# Nanobody changes against a bacterial VOC family protein

The target, a bacterial VOC family protein: MKNYDNYFLPVDNMEEAKRYYEEILGLKKKFDFSDKGMVAYNIGNEEPAIILKDKNKFENLKPTIWFEVEDVAIFYKEMLNNDIKFLSEPFKIGTGNAVEFEDPFGNRLGVTDYIK

The starting nanobody (both chains are numbered sequentially, not by an antibody scheme): DVQLQESGGGSVQAGGSLTLSCTASGLNVGNYFPGWYRQAPGKERELIATIYENGSIYYKDSVQGRFIITRDNTGDNTKSTVTLQMNRLKPEDTAVYYCNTFHSSLIYETWGQGTRVTVSS

Co-folded model of the target and the binder:
Amino acid sequence: MKNYDNYFLPVDNMEEAKRYYEEILGLKKKFDFSDKGMVAYNIGNEEPAIILKDKNKFENLKPTIWFEVEDVAIFYKEMLNNDIKFLSEPFKIGTGNAVEFEDPFGNRLGVTDYIK
Amino acid sequence: DVQLQESGGGSVQAGGSLTLSCTASGLNVGNYFPGWYRQAPGKERELIATIYENGSIYYKDSVQGRFIITRDNTGDNTKSTVTLQMNRLKPEDTAVYYCNTFHSSLIYETWGQGTRVTVSS
Repeated sequence: MKNYDNYFLPVDNMEEAKRYYEEILGLKKKFDFSDKGMVAYNIGNEEPAIILKDKNKFENLKPTIWFEVEDVAIFYKEMLNNDIKFLSEPFKIGTGNAVEFEDPFGNRLGVTDYIK
Repeated sequence: DVQLQESGGGSVQAGGSLTLSCTASGLNVGNYFPGWYRQAPGKERELIATIYENGSIYYKDSVQGRFIITRDNTGDNTKSTVTLQMNRLKPEDTAVYYCNTFHSSLIYETWGQGTRVTVSS
């Protein structure tokens, strides 16, 4: 694993959550896709963001920590041999590949690369 | 990479119907969820219909009951077709209509080129 990517946190009410994160915590929006159920906040000058997901628009949400890896396909193959419970096969995104899994303790994790 | 191809725009008299179609192709298109936006001249682009990841459907109040969004994916998830059936069209529905897809696990969206809809009185 190379670096942290993004942190996803579920929320029950996006408009209330936006007020809390912006007004109480004082965080600056990185982008606003509230119409799609997501809003991201900058954390200092670092690339990783806190990304809120609306529980009313997505299924089976958990807090999720994302990491960068060299190659998601290789990571997936190696971890399948170790009985890792992946939520899906790897999938493509605009910047590369991604996949989510749960650790043995029930925490949700994701890995992404920047291939292609 | 997901690629979008829109069709179905055009001109129609008020009270008429049009069907817009958007075909998304690319590996794992089933991991993206669709939306239709529109932009009238001089106005901001607005979301008018979307199917969220959990299957619930949103319609903007001004189109509720008149527009119907549906989705049909191939079994191998290599293509997805999203349809917007627009009924009882009004002159205020005149706009450029954009298909959009959005990935729920990571923030990535793709836009179509837009298709013009003109509704005359």

All structures and binding outcomes here are computed predictions, unconfirmed by measurement.

## Step 1: p.Tyr52Arg and p.Ile107Phe

Problem: Good or bad for predicted binding: p.Tyr52Arg with p.Ile107Phe?

Solution: Very bad, so the starting design remains the template, the best design so far. Binder Tyr52 (CDR2) rests against target Lys57, while binder Ile107 (CDR3) meets a hydrophobic patch of target Phe31, Phe33, Met38 and Ile51. The variant cannot be placed reliably, and either change could be responsible.

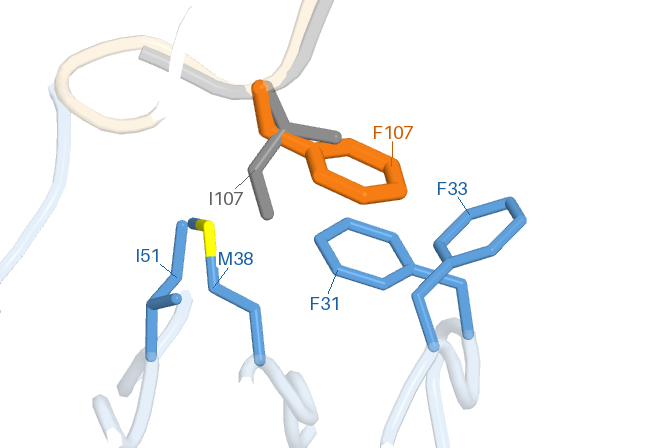
p.Ile107Phe near target Phe31, Phe33, Met38 and Ile51, with the old side chain gray, the new one orange and target residues blue. These views use one predicted model apiece and draw its polar contacts as dashes; a bond that most other predictions lack is treated as absent in the text.

## Step 2: p.Gly35Met

Problem: Should I expect p.Gly35Met to leave binding intact, or change it?

Solution: Expect a change for the worse; the template stays. Binder Gly35 (CDR1) only grazes target Lys36, and methionine yields no dependable complex. There may be little room for a side chain.

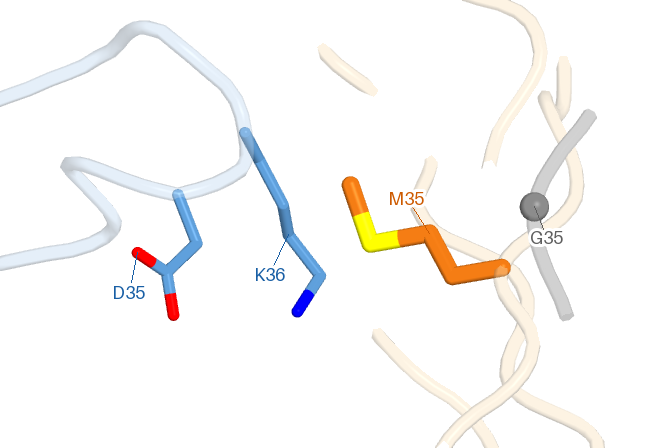
p.Gly35Met beside target Asp35 and Lys36.

## Step 3: p.Ser105Tyr and p.Leu106Glu

Problem: For predicted binding, is p.Ser105Tyr with p.Leu106Glu an upgrade or a downgrade?

Solution: An upgrade, and the new template. In CDR3, Tyr105 keeps serine's hydrogen bond to target Glu100 and adds contact with target Trp66, Phe91 and Ile93. Binder Glu106 gives up leucine's contacts with target Phe8 and Trp66, retains Ile93, and reaches Gly94, hydrogen-bonding to its backbone.

Elsewhere, binder Asn28 leaves target Pro90 and Phe91 and replaces binder Tyr32 in bonding to the target's Lys92 backbone. Binder Glu109 comes near the like-charged target Asp35. The new ring plausibly takes over leucine's hydrophobic role, though neither change is tested alone.

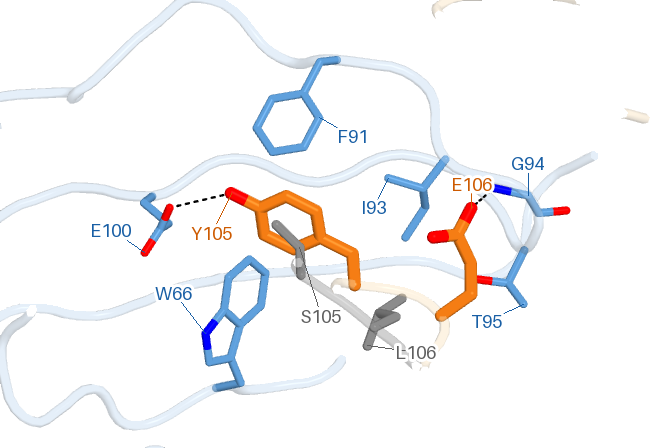
p.Ser105Tyr and p.Leu106Glu near target Trp66, Phe91, Ile93, Gly94 and Glu100, with the old binder overlaid on the new pose.

## Step 4: p.Phe102Asp

Problem: How would p.Phe102Asp change the modelled interaction?

Solution: It would weaken it greatly; the template stays. Binder Phe102 (CDR3) nestles against target Phe33, Lys36 and Met38, whereas aspartate offers only a salt bridge to Lys36. Hydrogen bonds from binder Tyr37 and Thr50 to target Asp35 and Lys36 also disappear. A charge pair apparently cannot replace the ring's nonpolar surface.

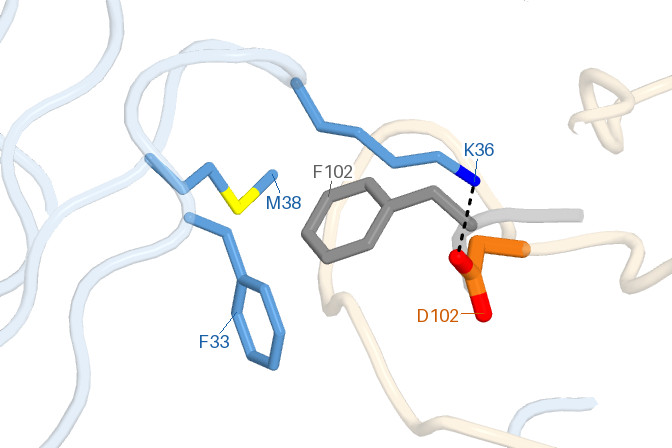
p.Phe102Asp beside target Phe33, Lys36 and Met38.

## Step 5: p.Tyr52Asp

Problem: Predict the effect of p.Tyr52Asp on complex formation.

Solution: It is predicted to be strongly disfavoured; the template stays. Binder Tyr52 lies along target Lys57. Aspartate might seem a natural partner for lysine, yet no credible pose emerges, suggesting that tyrosine's shape matters more than opposite charge.

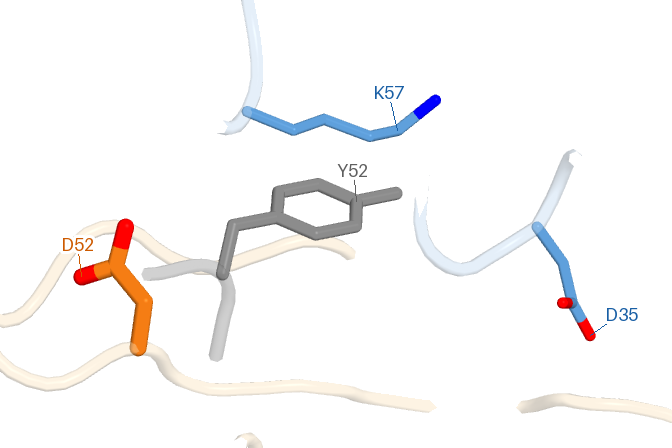
p.Tyr52Asp near target Asp35 and Lys57, with the variant overlaid on the earlier pose.

## Step 6: p.Glu109Phe

Problem: Is predicted binding enhanced by p.Glu109Phe?

Solution: No, it is greatly diminished; the template stays. Binder Glu109 (CDR3) touches target Phe33 and sits near the like-charged Asp35. A ring should remove that repulsion and suit an aromatic neighbour, but the pose becomes uncertain. The contacts do not explain why.

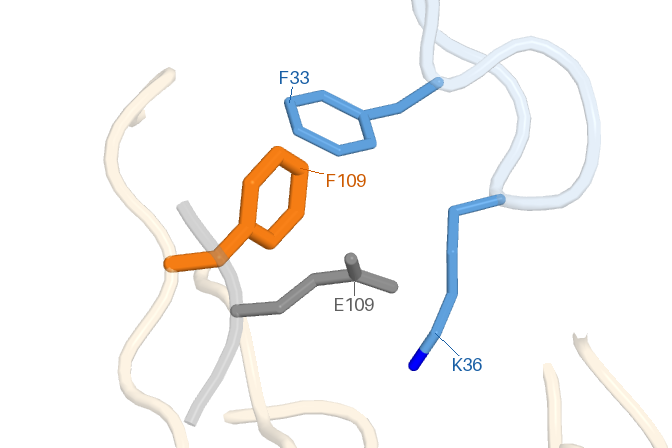
p.Glu109Phe beside target Phe33 and Lys36.

## Step 7: p.Phe33Ile and p.Ser104Glu

Problem: Good or bad for predicted binding: p.Phe33Ile with p.Ser104Glu?

Solution: Good, and both enter the template. Both binder positions keep their contact with target Phe58. Ile33 (CDR1) also meets target Lys36, hydrogen-bonding to it through the binder backbone, while Glu104 (CDR3) is long enough to lie against target Lys53 and form a salt bridge. Together these gains seem to outweigh losing binder Thr50's bond to target Lys36 and binder Ile107's contact with target Met38.

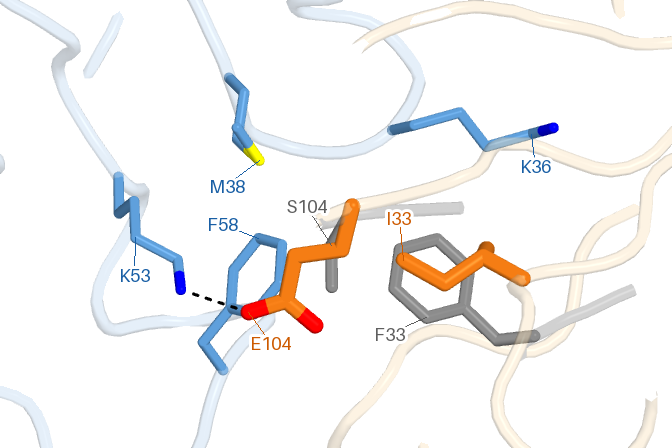
p.Phe33Ile and p.Ser104Glu among target Lys36, Met38, Lys53 and Phe58.

## Step 8: p.Asn100Tyr and p.Glu109His

Problem: Should I expect p.Asn100Tyr with p.Glu109His to leave binding intact, or change it?

Solution: Expect a large change for the worse; the template stays. In CDR3, Asn100 hydrogen-bonds to target Lys36 and Glu109 touches target Phe33. With rings at both positions, no convincing complex forms. Crowding near Lys36 is possible, but the two effects cannot be separated.

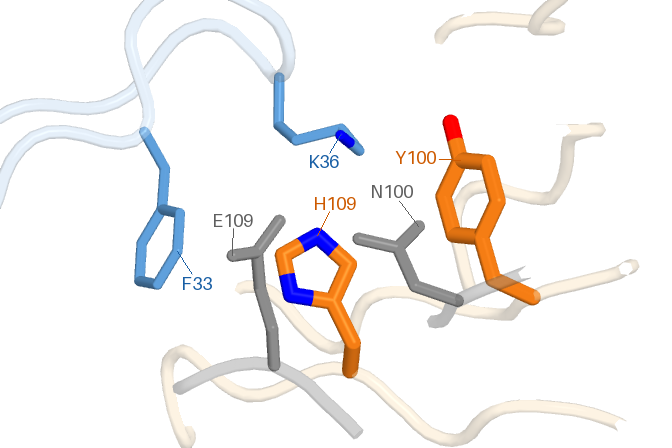
p.Asn100Tyr and p.Glu109His near target Phe33 and Lys36.

## Step 9: p.Gly35Val

Problem: For predicted binding, is p.Gly35Val an upgrade or a downgrade?

Solution: A large downgrade; the template stays. Valine, like methionine, leaves the pose unresolved. Although binder Gly35 hardly meets target Lys36, its small size or backbone freedom may let that lysine settle in.

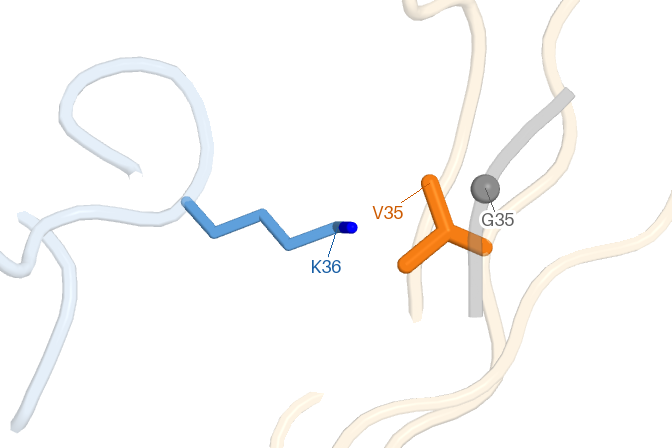
p.Gly35Val beside target Lys36.

## Step 10: p.Tyr52His and p.Phe102Trp

Problem: How would p.Tyr52His with p.Phe102Trp change the modelled interaction?

Solution: It would weaken it greatly; the template stays. A smaller ring replaces binder Tyr52 beside target Lys57, and a larger one replaces binder Phe102 beside target Phe33, Lys36 and Met38. No reliable pose results, so aromatic character alone seems insufficient in at least one site.

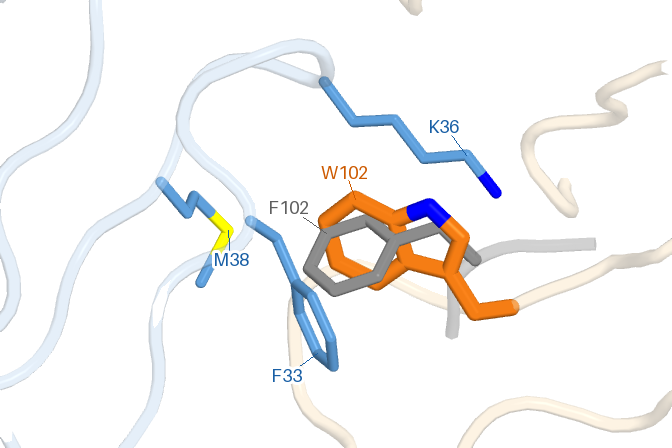
p.Phe102Trp beside target Phe33, Lys36 and Met38.

## Step 11: p.Ile107Lys and p.Glu109Gln

Problem: Predict the effect of p.Ile107Lys with p.Glu109Gln on complex formation.

Solution: It is predicted to be disfavoured; the template stays. Binder Lys107 keeps target Phe31 but trades Phe33 for Ile51. Binder Gln109 retains target Phe33 and sheds the repulsion with Asp35, while binder Glu104 lies less snugly against target Lys53. Putting a charge in the hydrophobic patch may be the cost, though that change is not isolated.

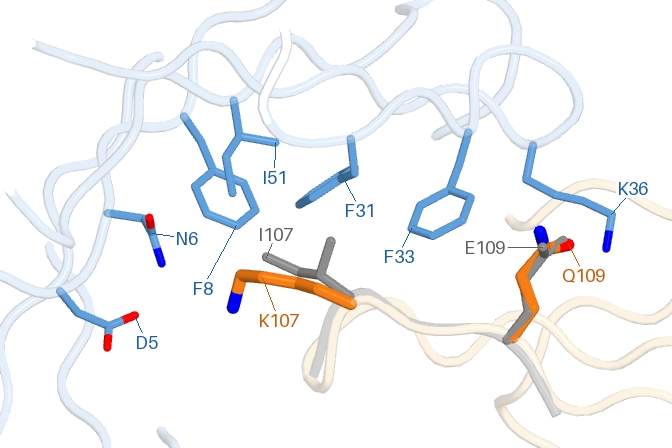
p.Ile107Lys and p.Glu109Gln near target Phe31, Phe33, Lys36 and Ile51.

## Step 12: p.Tyr32Leu

Problem: Is predicted binding enhanced by p.Tyr32Leu?

Solution: Yes, and it joins the template. Binder Tyr32 (CDR1) by now only brushes target Gly94, and leucine makes no lasting target contact. The contacts leave this gain unexplained.

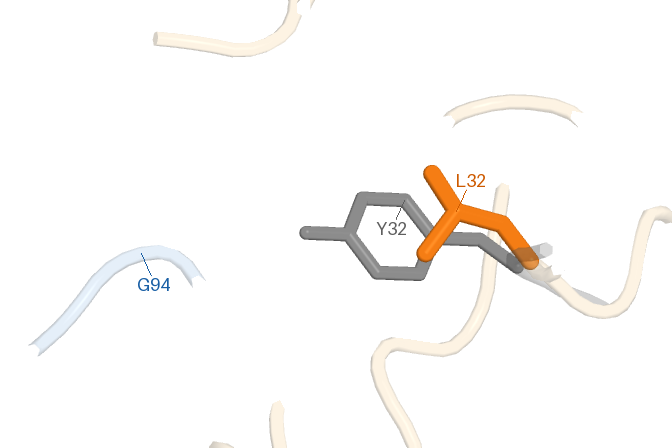
p.Tyr32Leu near target Gly94.

## Step 13: p.Tyr52Ile

Problem: Good or bad for predicted binding: p.Tyr52Ile?

Solution: Very bad; the template stays. Isoleucine still touches target Lys57, but binder Glu53 and Asn54 lose their backbone hydrogen bonds to that residue, and Asn54 also loses its bond to the target's Asn56 backbone. Tyrosine probably holds CDR2 in position for this pairing.

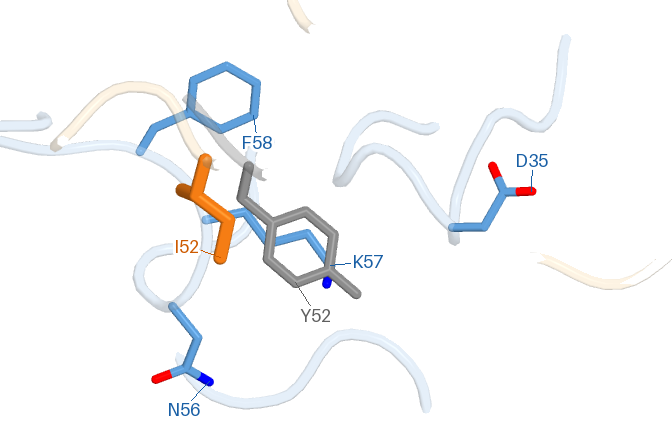
p.Tyr52Ile near target Asn56, Lys57 and Phe58.

## Step 14: p.Tyr52Trp and p.Phe102Gln

Problem: Should I expect p.Tyr52Trp with p.Phe102Gln to leave binding intact, or change it?

Solution: Expect a large change for the worse; the template stays. The binder's ring beside target Lys57 grows, and its ring against target Phe33, Lys36 and Met38 becomes a polar amide. The model finds no trustworthy arrangement. Both positions are sensitive on their own, so either could account for this.

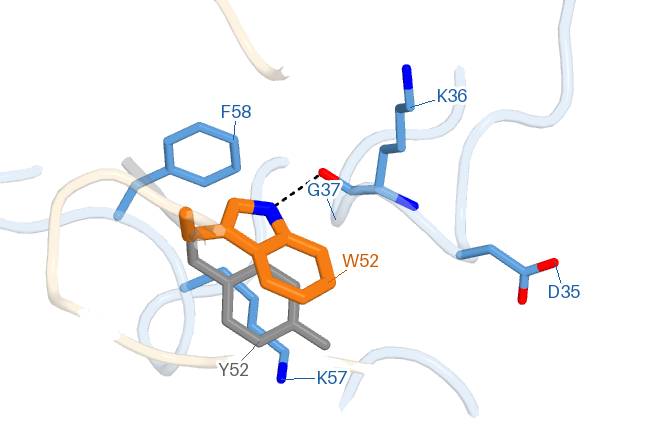
p.Tyr52Trp near target Asp35, Lys36, Lys57 and Phe58.

## Step 15: p.Glu106Gln and p.Tyr108Arg

Problem: For predicted binding, is p.Glu106Gln with p.Tyr108Arg an upgrade or a downgrade?

Solution: A downgrade; the template stays. Binder Gln106 still touches target Gly94 but loses the bond to its backbone and the contact with Ile93, which binder His103 picks up. Binder Tyr108 (CDR3) only skims target Phe33, and arginine finds no stable partner. The lost bond is a plausible cause, but arginine may contribute.

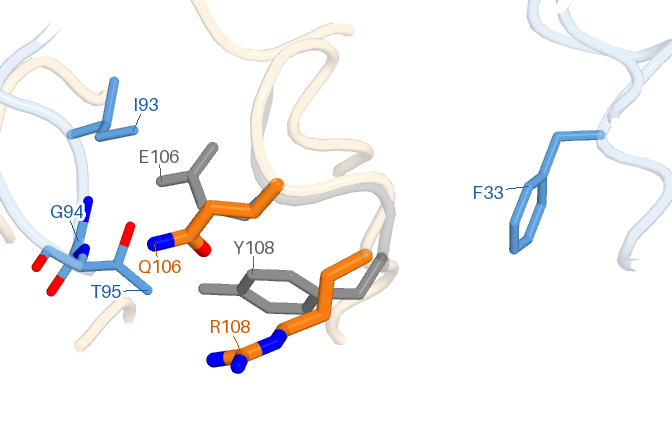
p.Glu106Gln and p.Tyr108Arg near target Phe33, Ile93, Gly94 and Thr95.

## Step 16: p.Asn54Asp and p.Ser56Thr

Problem: How would p.Asn54Asp with p.Ser56Thr change the modelled interaction?

Solution: It would weaken it greatly; the template stays. Binder Asn54 (CDR2) bonds to the backbone of target Asn56 and Lys57 and lies against Lys57, Phe58 and Glu59. Aspartate loses all this and puts negative charge near Glu59. Binder Thr56 loses serine's faint contact with target Asn56. Despite new contacts elsewhere, repulsion and the missing amide donor probably dominate, though neither change is tested alone.

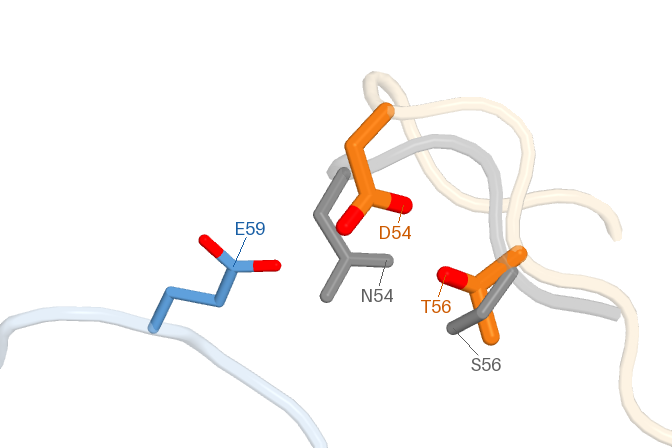
p.Asn54Asp and p.Ser56Thr near target Glu59, with the old binder overlaid on the new pose.

## Step 17: p.Asn54His and p.Glu106Trp

Problem: Predict the effect of p.Asn54His with p.Glu106Trp on complex formation.

Solution: It is predicted to be strongly disfavoured; the template stays. Binder Asn54 bonds to the target backbone at Asn56 and Lys57, and binder Glu106 does so at Gly94. With bulkier rings, the binder cannot be placed with confidence, perhaps because one or both no longer fit.

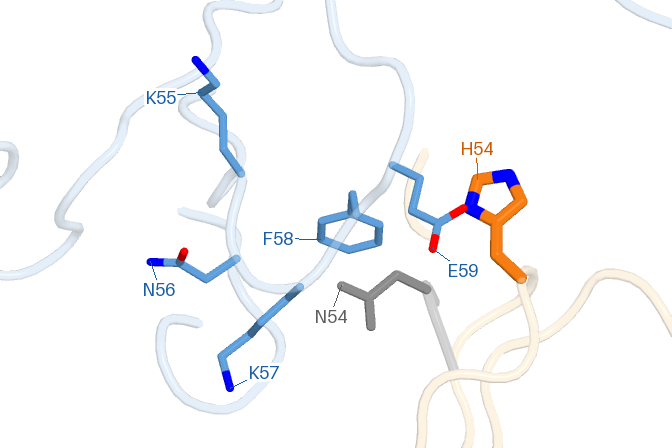
p.Asn54His near target Asn56, Lys57, Phe58 and Glu59.

## The resulting design

The best design overall comes from step 12 and carries p.Tyr32Leu, p.Phe33Ile, p.Ser104Glu, p.Ser105Tyr and p.Leu106Glu. Its predicted binding is far better than the starting design's, with moderate confidence in the interface.

Its sequence: DVQLQESGGGSVQAGGSLTLSCTASGLNVGNLIPGWYRQAPGKERELIATIYENGSIYYKDSVQGRFIITRDNTGDNTKSTVTLQMNRLKPEDTAVYYCNTFHEYEIYETWGQGTRVTVSS

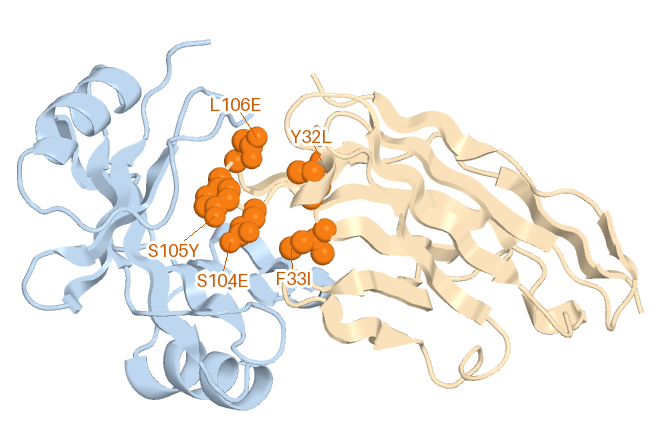
The final complex, with the target pale blue, the binder pale orange and side chains that differ from the start as orange spheres.

## What this target wants

The predictions favour nonpolar cover from binder Phe102 and Ile107 over target Phe31, Phe33 and Met38, and from binder Tyr105 over target Trp66, Phe91 and Ile93. They also favour glutamates at binder 104 and 106, facing target Lys53 and the Gly94 backbone, although the changes at 104, 105 and 106 are each supported only as part of a pair.

Around target Lys36, the favoured binder has compact Ile33, hydrogen-bonding Asn100 and tiny Gly35. Along target Asn56 to Glu59, it has Tyr52 supporting the backbone bonds of Glu53 and Asn54. Leucine is preferred to tyrosine at binder 32.

On the binder, the predictions argue against replacing Tyr52, enlarging Gly35, exchanging Phe102 for an acid or putting phenylalanine at 109. More tentatively, they discourage positive charge at 107 and negative charge at 54.